# Designing a minibinder against a bacterial methyltransferase small domain-containing protein

The target is a methyltransferase small domain-containing protein from bacteria.

Target sequence: MYQKVKETELYLPEISYEVTESRLRDYDIKVLQPRHGYRFSIDSILLADFARIRKFDRILDIGTGCGIIAMVLAKKYSSVKIAALEKQKDLARIAGKNILLNHMDQRITLYEWDLNRISEIFPAGSFDHIVINPPYRSPVSGRLCRNSQEALARHEILTDLDQILSATRHVLHPGGRVSLIYSADRAAKLLAGMRELNLEPKRLRMIHPDLNIPAKLILVEGCKDAGEELRVLPPLFLKSQ

Starting binder sequence: MKYVIRIKFEDGVFNVYIFREKYKKEIEKLPGALALLFRFDEEEIKKLFEKYGLDLDEIERIKKNGETFETVIEVEE

Modelled complex:
């Protein structure tokens, strides 16, 4: 049955909580996100700026949330294709609205899907670059994980890192790259886990709130099946010096 | 511009694919398909059908027959 319906915008299900609209001025991106609970932070922008994306890269954004990283990458790189994966249905619906709102549906593919079932939708080696901003306690980025999300995220962080890295290795093509932002206090576990899965850390940057404050976040780029040699980049200080 | 809404019932949920009609051939190939995939429950699919004036009886056919349902929505802009 073929039926034509004229609309000013596509319909997506209502979200049971309030959503706000703001703008990422530097990228001219309109952003819908929950008023309370999960909201994007500077972490997503820092990761998008850190990732070294090549022309025509096939990119996977694991745990896309409201779609921020995917949209920033689409603005920064005209030749890339981005797949965005989000398990939480309300966030995936907001991400879909954001992609449509910014006219990026010809650049970004969205999957409301469980990362643990990633092999059902992507063959091994499907991606050239994977970007990941996993849920974690973020002492720098503000209120990313709050309320019931905070309790679940704390438990899930300890379990999900291994799952995230395993899925990454599976769908990343050999010599492909993964870029992550993570809590600096878990850097050793992150680096060890990456090496166990032959996602060899190649670039690392520590992020400090200020000059005299210990790092709160770590940015890491890994390369599948690469040899050693990690470059520790100059740190980033969020406050001006 | 024209969007296809493609619906298939799998694993107890409705997989709803939304994509530009001109990319229909590409949606058959993963990765790099230009689609939005959502997983709707039955209440959500009913609201979608009501919004677009679609025949609610199709929902039971999708569930029982495992057949892919498609419709085209024309969005102005």
């Amino acid at each position: 049955m073929y039926q034509k319906v004229k609309e000013t915008e596509l319909y997506l299900p209502e979200i049971s909580y309030e959503v706000t609209e703001s703008r990422l001025r530097d990228y001219d991106i309109k952003v819908l996100q929950p008023r309370h609970g999960y909201r994007f932070s500077i972490d997503s922008i820092l990761l998008a700026d850190f990732a070294r994306i090549r022309k025509f890269d096939r990119i996977l954004d694991i745990g896309t949330g409201c779609g921020i990283i995917a949209m920033v990458l689409a603005k920064k790189y005209s030749s890339v294709k981005i797949a965005a994966l989000e398990k939480q249905k309300d966030l995936a619906r907001i991400a879909g609205k954001n992609i449509l709102l910014n006219h990026m549906d010809q650049r970004i593919t969205l999957y409301e899907w469980d990362l643990n079932r990633i092999s059902e939708i992507f063959p091994a080696g499907s991606f050239d670059h994977i970007v990941i901003n996993p849920p974690y306690r973020s002492p720098v980025s503000g209120r990313l994980c709050r309320n019931s999300q905070e309790a679940l995220a704390r438990h899930e962080i300890l379990t999900d890192l291994d799952q995230i890295l395993s899925a990454t290795r599976h769908v990343l093509h050999p010599g492909g790259r993964v870029s992550l932002i993570y809590s600096a206090d878990r850097a050793a576990k992150l680096l060890a886990g990456m090496r166990e899965l032959n996602l060899e850390p190649k670039r690392l940057r520590m992020i400090h709130p200020d000059l005299n404050i210990p790092a709160k976040l770590i940015l890491v780029e890994g390369c599948k099946d690469a040899g050693e040699e990690l470059r520790v980049l100059p740190p980033l200080f969020l406050k001006s010096q | 511009m024209k969007y296809v809404i493609r619906i298939k019932f799998e694993d107890g949920v409705f997989n709803v694919y939304i994509f530009r009609e001109k990319y229909k051939k590409e949606i058959e190939k993963l990765p790099g398909a230009l689609a939005l995939l959502f997983r709707f429950d039955e209440e959500e699919i009913k609201k979608l059908f009501e919004k677009y004036g679609l025949d609610l009886d199709e929902i039971e056919r999708i569930k029982k027959n495992g057949e892919t349902f498609e419709t085209v929505i024309e969005v102005e802009e």

All structures and binding outcomes here are predictions from modeled interfaces, not measurements.

## 1. V13K and L37M

The V13K/L37M variant is predicted to engage the target more strongly than the starting binder. Position 13 makes no steady target contact either way. In the binder's third strand, M37 keeps leucine's backbone hydrogen bonds to target L110 and E112 and its packing against Y111 and W113. Flexible methionine may fit these rings better, though the contacts do not explain the gain. This becomes the working design.

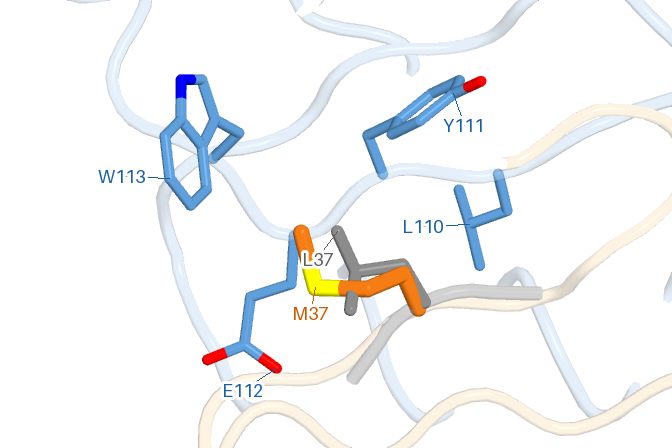
L37M beside target L110, Y111, E112 and W113, with the old side chain gray, the new one orange and target residues blue. These views use one predicted model apiece and draw its polar contacts as dashes; the text counts only contacts that most of the models share.

## 2. A35F and N65K

A35F with N65K leaves predicted affinity about level. F35 keeps alanine's backbone pairing with target L110 and adds packing on T109 and Y111, while position 65 stays off the interface. Binder R20 gains a salt bridge to target D105, but binder I18 and F38 lose target Y11, so the changes may cancel. Neither replacement is kept.

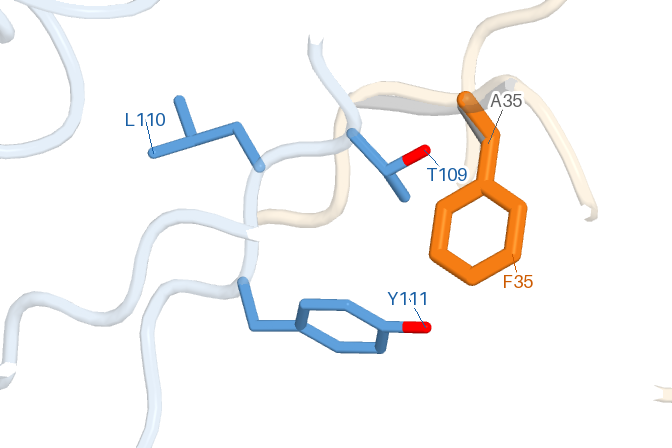
A35F with target T109, L110 and Y111.

## 3. F38G and F40Y

In modeling, the F38G/F40Y variant binds far less favorably than the working design, and no reliable pose emerges. F38 normally lies against target Y11, A92, R93, L110 and E112, and F40 against Y11 and R93. Glycine removes a central ring and tends to destabilize strands, making it the likelier cause, although the added hydroxyl at 40 may contribute. Both are discarded.

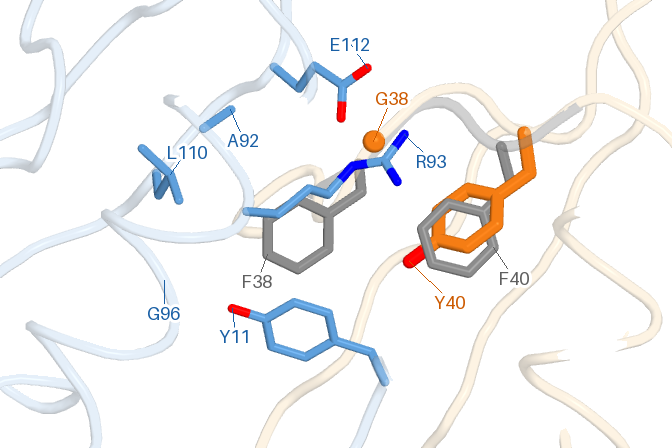
F38G and F40Y laid onto the earlier design's pose, near target Y11, A92, R93, G96, L110 and E112.

## 4. Y23N and A35F

The Y23N/A35F variant probably binds the target better. In a binder loop, N23 preserves tyrosine's hydrogen bond to target Q106 without its packing. F35 again covers target T109 and Y111, and binder R20 again pairs with target D105. Since A35F gave no net gain alongside N65K, the benefit may come from N23 or from the combination. Both enter the working design.

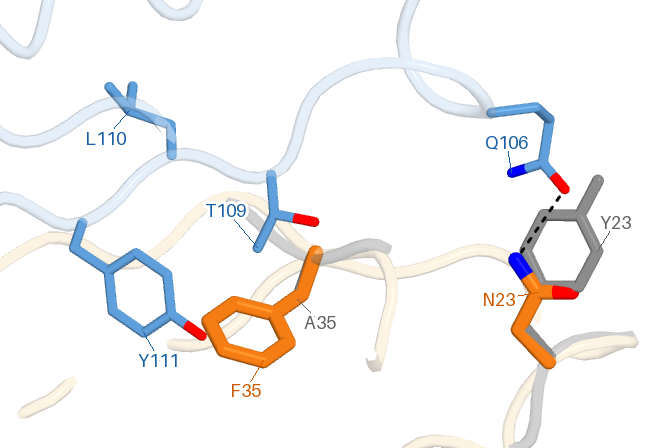
A35F and Y23N with target Q106, T109, L110 and Y111.

## 5. L34G and I73V

The L34G/I73V variant shows improved predicted binding. Just before the binder's third strand, G34 trades leucine's packing on target Q106 and R107 for a backbone hydrogen bond to T109. Glycine's flexibility may let the strand pairing extend. In the fourth strand, V73 keeps target L10 but loses V5. Both replacements are carried forward, their separate effects unknown.

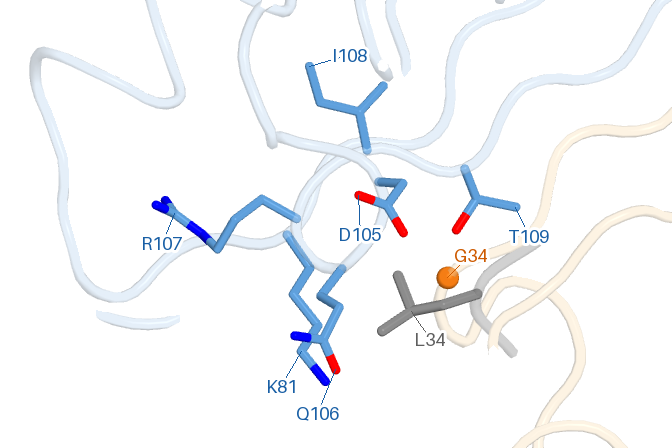
L34G near target K81 and D105 through T109.

## 6. Y3E and K22L

With Y3E and K22L, the modeled binder appears to hold the target less tightly. Y3, in the first strand, hydrogen-bonds to target E7 and D105 and packs on E7, L10 and L100. Glutamate retains only L10, adding a bond to the target Y11 backbone, and plausibly suits these acidic neighbors poorly. Position 22 only grazes target Q106 either way. The working design stands.

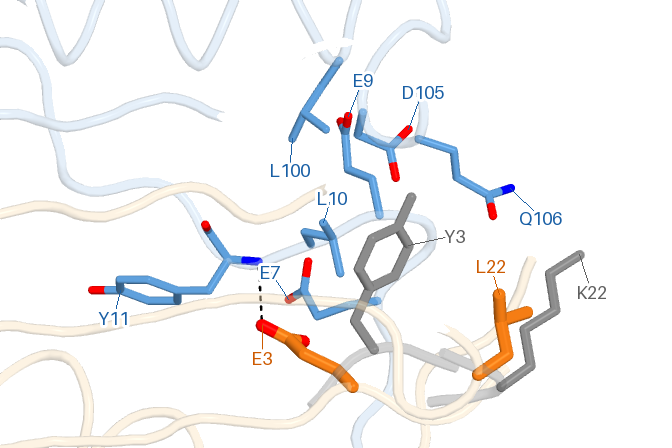
Y3E and K22L with target E7, L10, Y11, L100, D105 and Q106.

## 7. E44L and V75Y

The E44L/V75Y variant is predicted to engage the target much less strongly than the working design. E44, on the binder's second helix, forms salt bridges with target K89 and R93, which uncharged leucine cannot replace. Near the binder's C-terminus, Y75 keeps target E7 but swaps L10 for V5. Lost charge pairing and added bulk may both matter, and the pair is dropped.

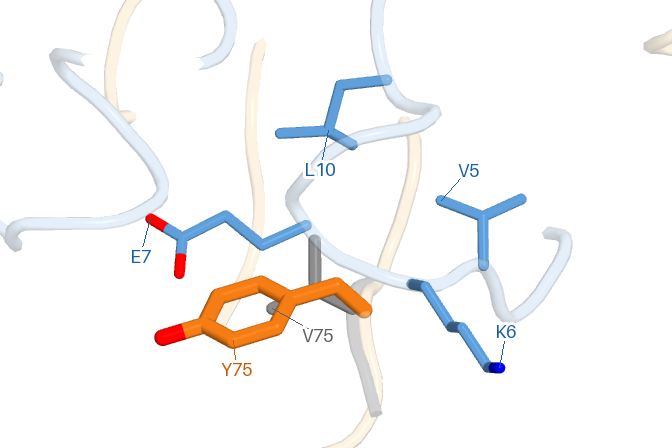
V75Y with target V5, K6, E7 and L10.

## 8. D11E and E76K

D11E with E76K lowers predicted affinity. Binder E11 keeps aspartate's salt bridge to target R117, but its longer side chain comes close to the like-charged target E120. K76 rests against target E7, giving up glutamate's packing and backbone pairing with V5. Either change could explain the loss, and neither is retained.

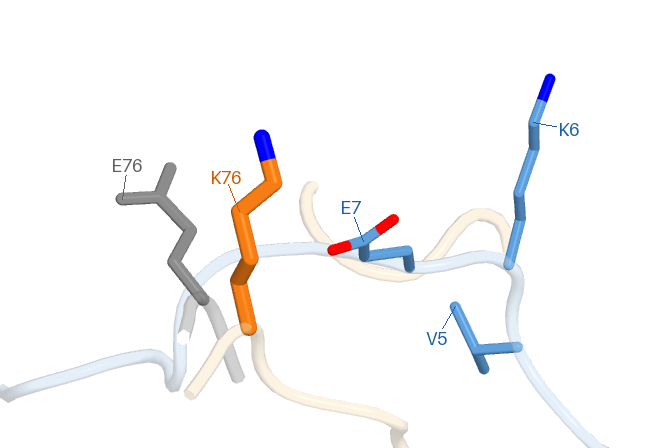
E76K with target V5, K6 and E7.

## 9. R20Y and M37E

In modeling, the R20Y/M37E variant binds far less favorably, with no dependable placement on the target. Tyrosine removes the charge that R20, in the second strand, offers target D105. Glutamate puts a negative charge where methionine packed on target Y111 and W113, close to acidic E112. Both changes look chemically costly and are set aside.

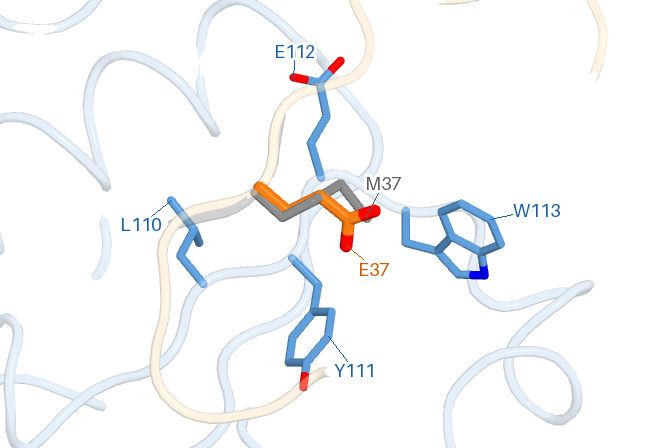
M37E laid onto the earlier design's pose, beside target L110, Y111, E112 and W113.

## 10. F35W and M37E

The F35W/M37E variant probably binds far worse, and its pose is also unresolved. Tryptophan enlarges the ring that sat on target T109 and Y111. M37E is common to this variant and the last, which suggests that the aromatic patch tolerates a negative charge poorly, though it is never tested alone. Both replacements are dropped.

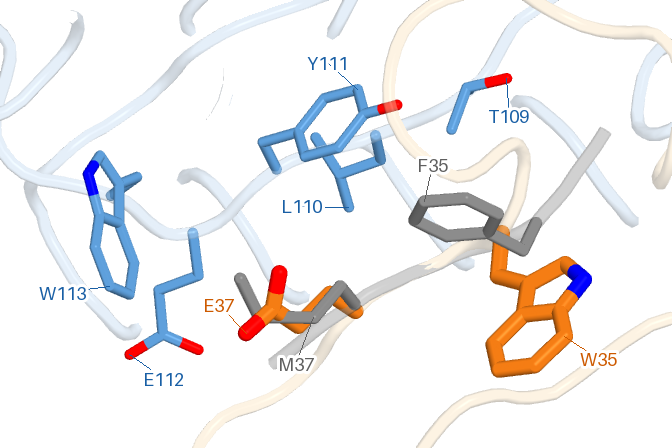
M37E and F35W with target T109 through W113.

## 11. E44L and E76M

The E44L/E76M variant shows reduced predicted binding. L44 packs on target P13 but again forfeits the salt bridges to K89 and R93. M76 touches target K6 and shifts its backbone pairing from V5 to E7. The loss is smaller than in variant 7, hinting that V75Y carried its own cost there. The working design is unchanged.

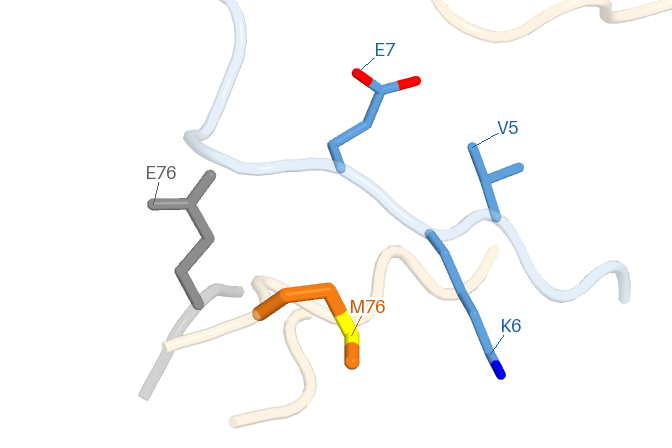
E76M with target V5, K6 and E7.

## 12. R20N and E44R

With R20N and E44R, the binder is expected to bind much less tightly. The short, neutral N20 hardly reaches target D105 and Q106. R44 packs on target L12 and R93, but now sets a positive charge beside R93. Removing salt bridges at both sites and adding repulsion probably accounts for the large drop. Neither is kept.

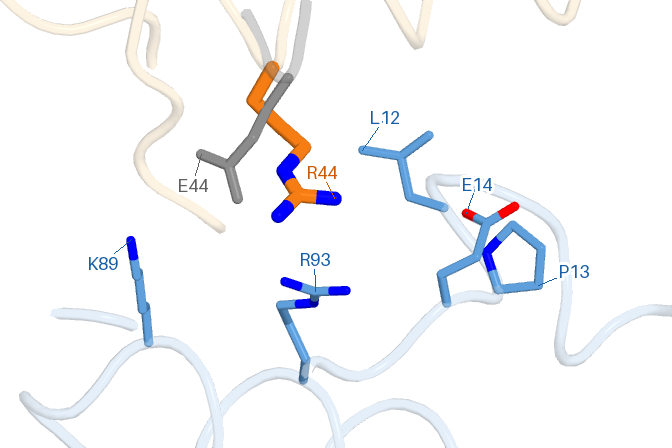
E44R with target L12, P13, E14, K89 and R93.

## 13. R20Y and T71N

The R20Y/T71N variant is predicted to engage the target less strongly than the working design. Y20 still packs on target Q106 but loses the D105 salt bridge. Position 71, previously clear of the target, now brushes its Y2. The milder loss here suggests that R20Y alone does not explain variant 9. The pair is discarded.

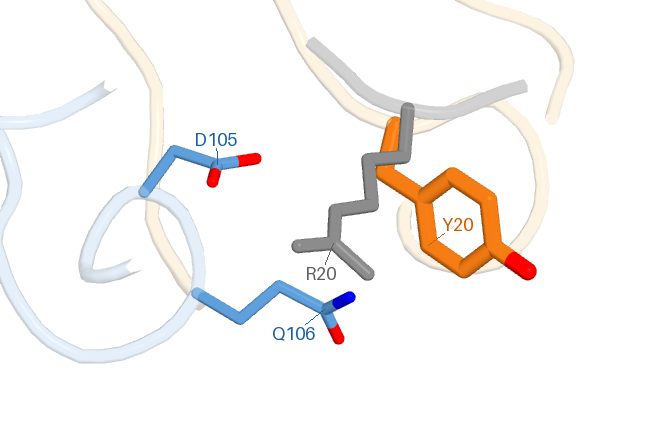
R20Y with target D105 and Q106.

## 14. L36S and R39Y

L36S with R39Y brings a large fall in predicted affinity. L36 fills a hydrophobic patch formed by target G96, I99, L100 and L110, whereas small, polar serine reaches only L110. Y39 keeps arginine's backbone hydrogen bonds and its packing on target W113, while removing a like charge near R117. The vacated patch therefore seems the likelier problem. Neither replacement goes forward.

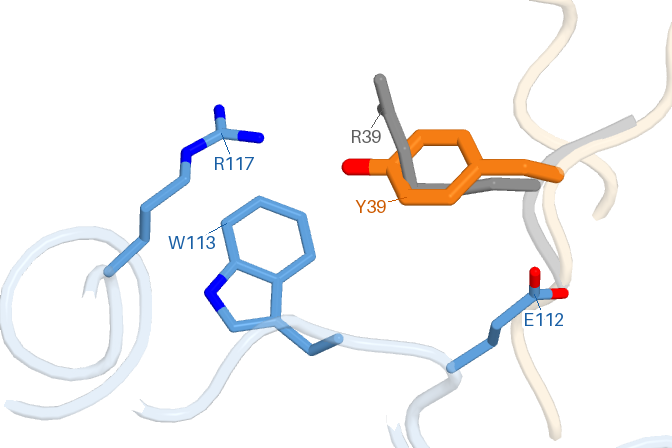
R39Y with target E112, W113 and R117.

## 15. L36V and Y52F

In the modeled complex, the L36V/Y52F variant binds far less favorably. V36 touches target Y11 and L110 but loses G96, I99 and L100, suggesting that hydrophobicity without reach is insufficient. On the second helix, F52 lacks tyrosine's hydroxyl and loses the hydrogen bond to the target L10 backbone. Both may contribute, and both are dropped.

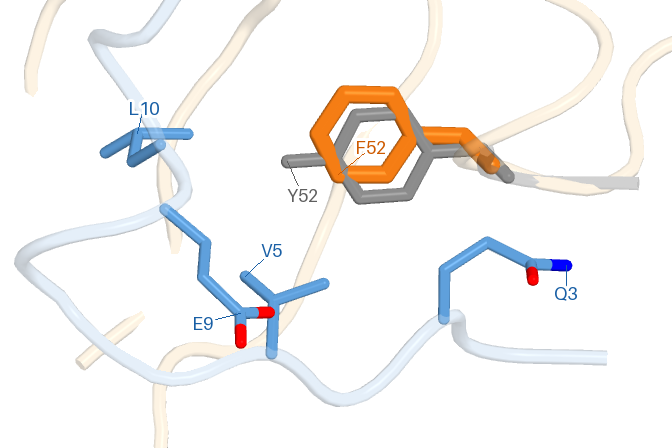
Y52F with target Q3, V5, E9 and L10.

## 16. F35A and L36F

The F35A/L36F variant probably binds much worse. A35 maintains backbone bonding but gives up packing on target T109 and Y111. F36 keeps leucine's partners and adds target L10 and D105, while binder Y3 loses target E7 and L100. The larger ring may crowd its neighbor, so extra contacts need not mean a better fit. The working design stands.

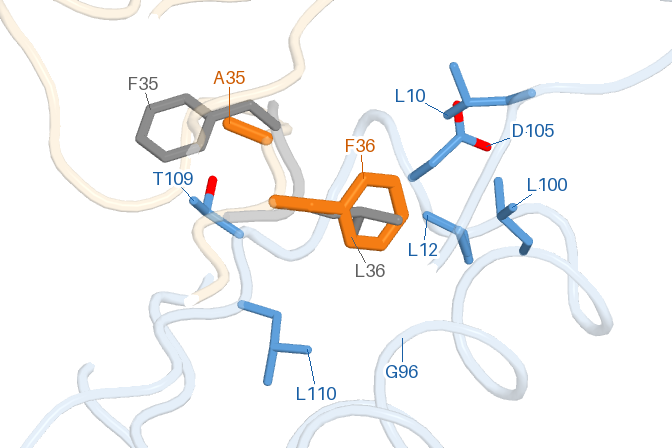
L36F and F35A with target L10, L12, G96, L100, D105, T109 and L110.

## 17. F35Q and F38D

The F35Q/F38D variant shows sharply reduced predicted binding and settles into no trustworthy pose. Polar side chains replace the rings that covered target T109 and Y111 at position 35, and Y11, A92, R93 and L110 at position 38. Even with target R93 nearby, aspartate is probably too short and costly to bury. Neither is retained.

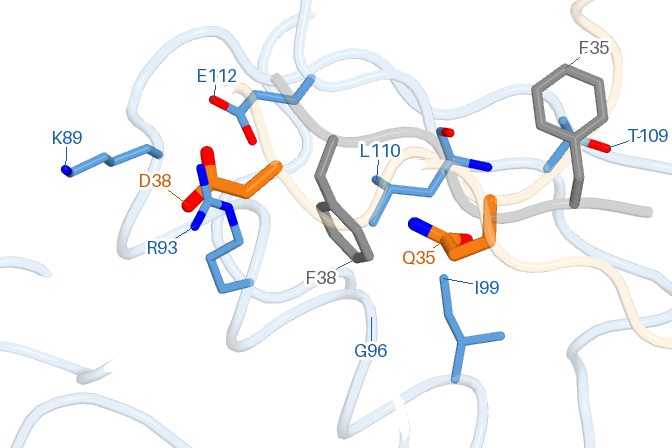
F35Q and F38D laid onto the earlier design's pose, near target K89, R93, G96, I99, T109, L110 and E112.

## 18. F38Y and V73H

With F38Y and V73H, the modeled binder appears to bind less tightly. Y38 holds target R93 and L110 but trades Y11 and A92 for P13, perhaps to accommodate its hydroxyl. The larger, more polar H73 leaves target L10 for Q3. Either shift could be responsible, and both replacements are dropped.

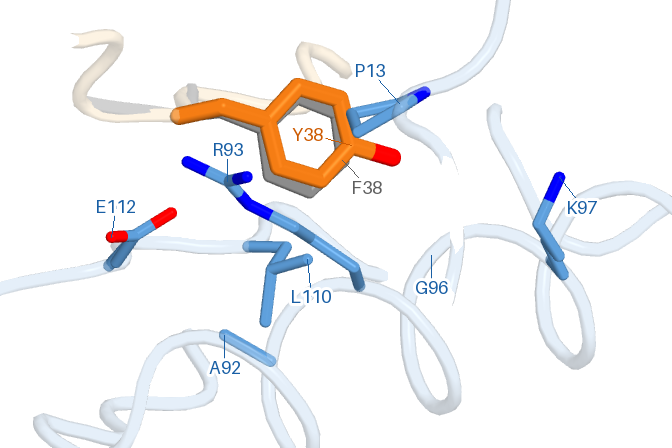
F38Y with target P13, A92, R93, G96, K97, L110 and E112.

## The final design and what the predictions favor

The best design is variant 5, carrying V13K, Y23N, L34G, A35F, L37M and I73V. It is predicted to bind far better than the starting binder, with a confidently modeled interface.

Final sequence: MKYVIRIKFEDGKFNVYIFREKNKKEIEKLPGAGFLMFRFDEEEIKKLFEKYGLDLDEIERIKKNGETFETVVEVEE

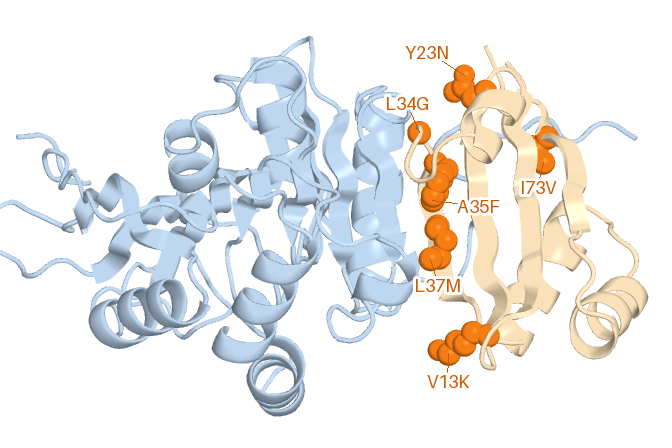
The final complex, with the target pale blue, the binder pale orange and side chains that differ from the start shown as orange spheres.

Because replacements come in pairs, preferences at single positions remain inferences. The predictions favor a binder strand that pairs with target L110 and E112, preceded by a flexible G34 bonded to target T109. On one face, binder F35 and M37 cover the target's Y111 and W113 region. On the other, binder L36 fits against target G96, I99, L100 and L110, and binder F38 against target Y11, A92, R93 and L110.

Around this core, they favor an acid at binder 44 for target K89 and R93, arginine at 20 for target D105, and a short acid at 11 for target R117. Binder Y3 and Y52 supply both packing and hydrogen bonds to the target's N-terminal loop, while small hydrophobic residues at 73 and 75 rest on target L10.

The predictions argue against negative charge at binder 3, 37 or 38, shrinking or enlarging L36, replacing F38, giving up the flanking salt bridges, and shifting the binder's C-terminal backbone pairing away from target V5.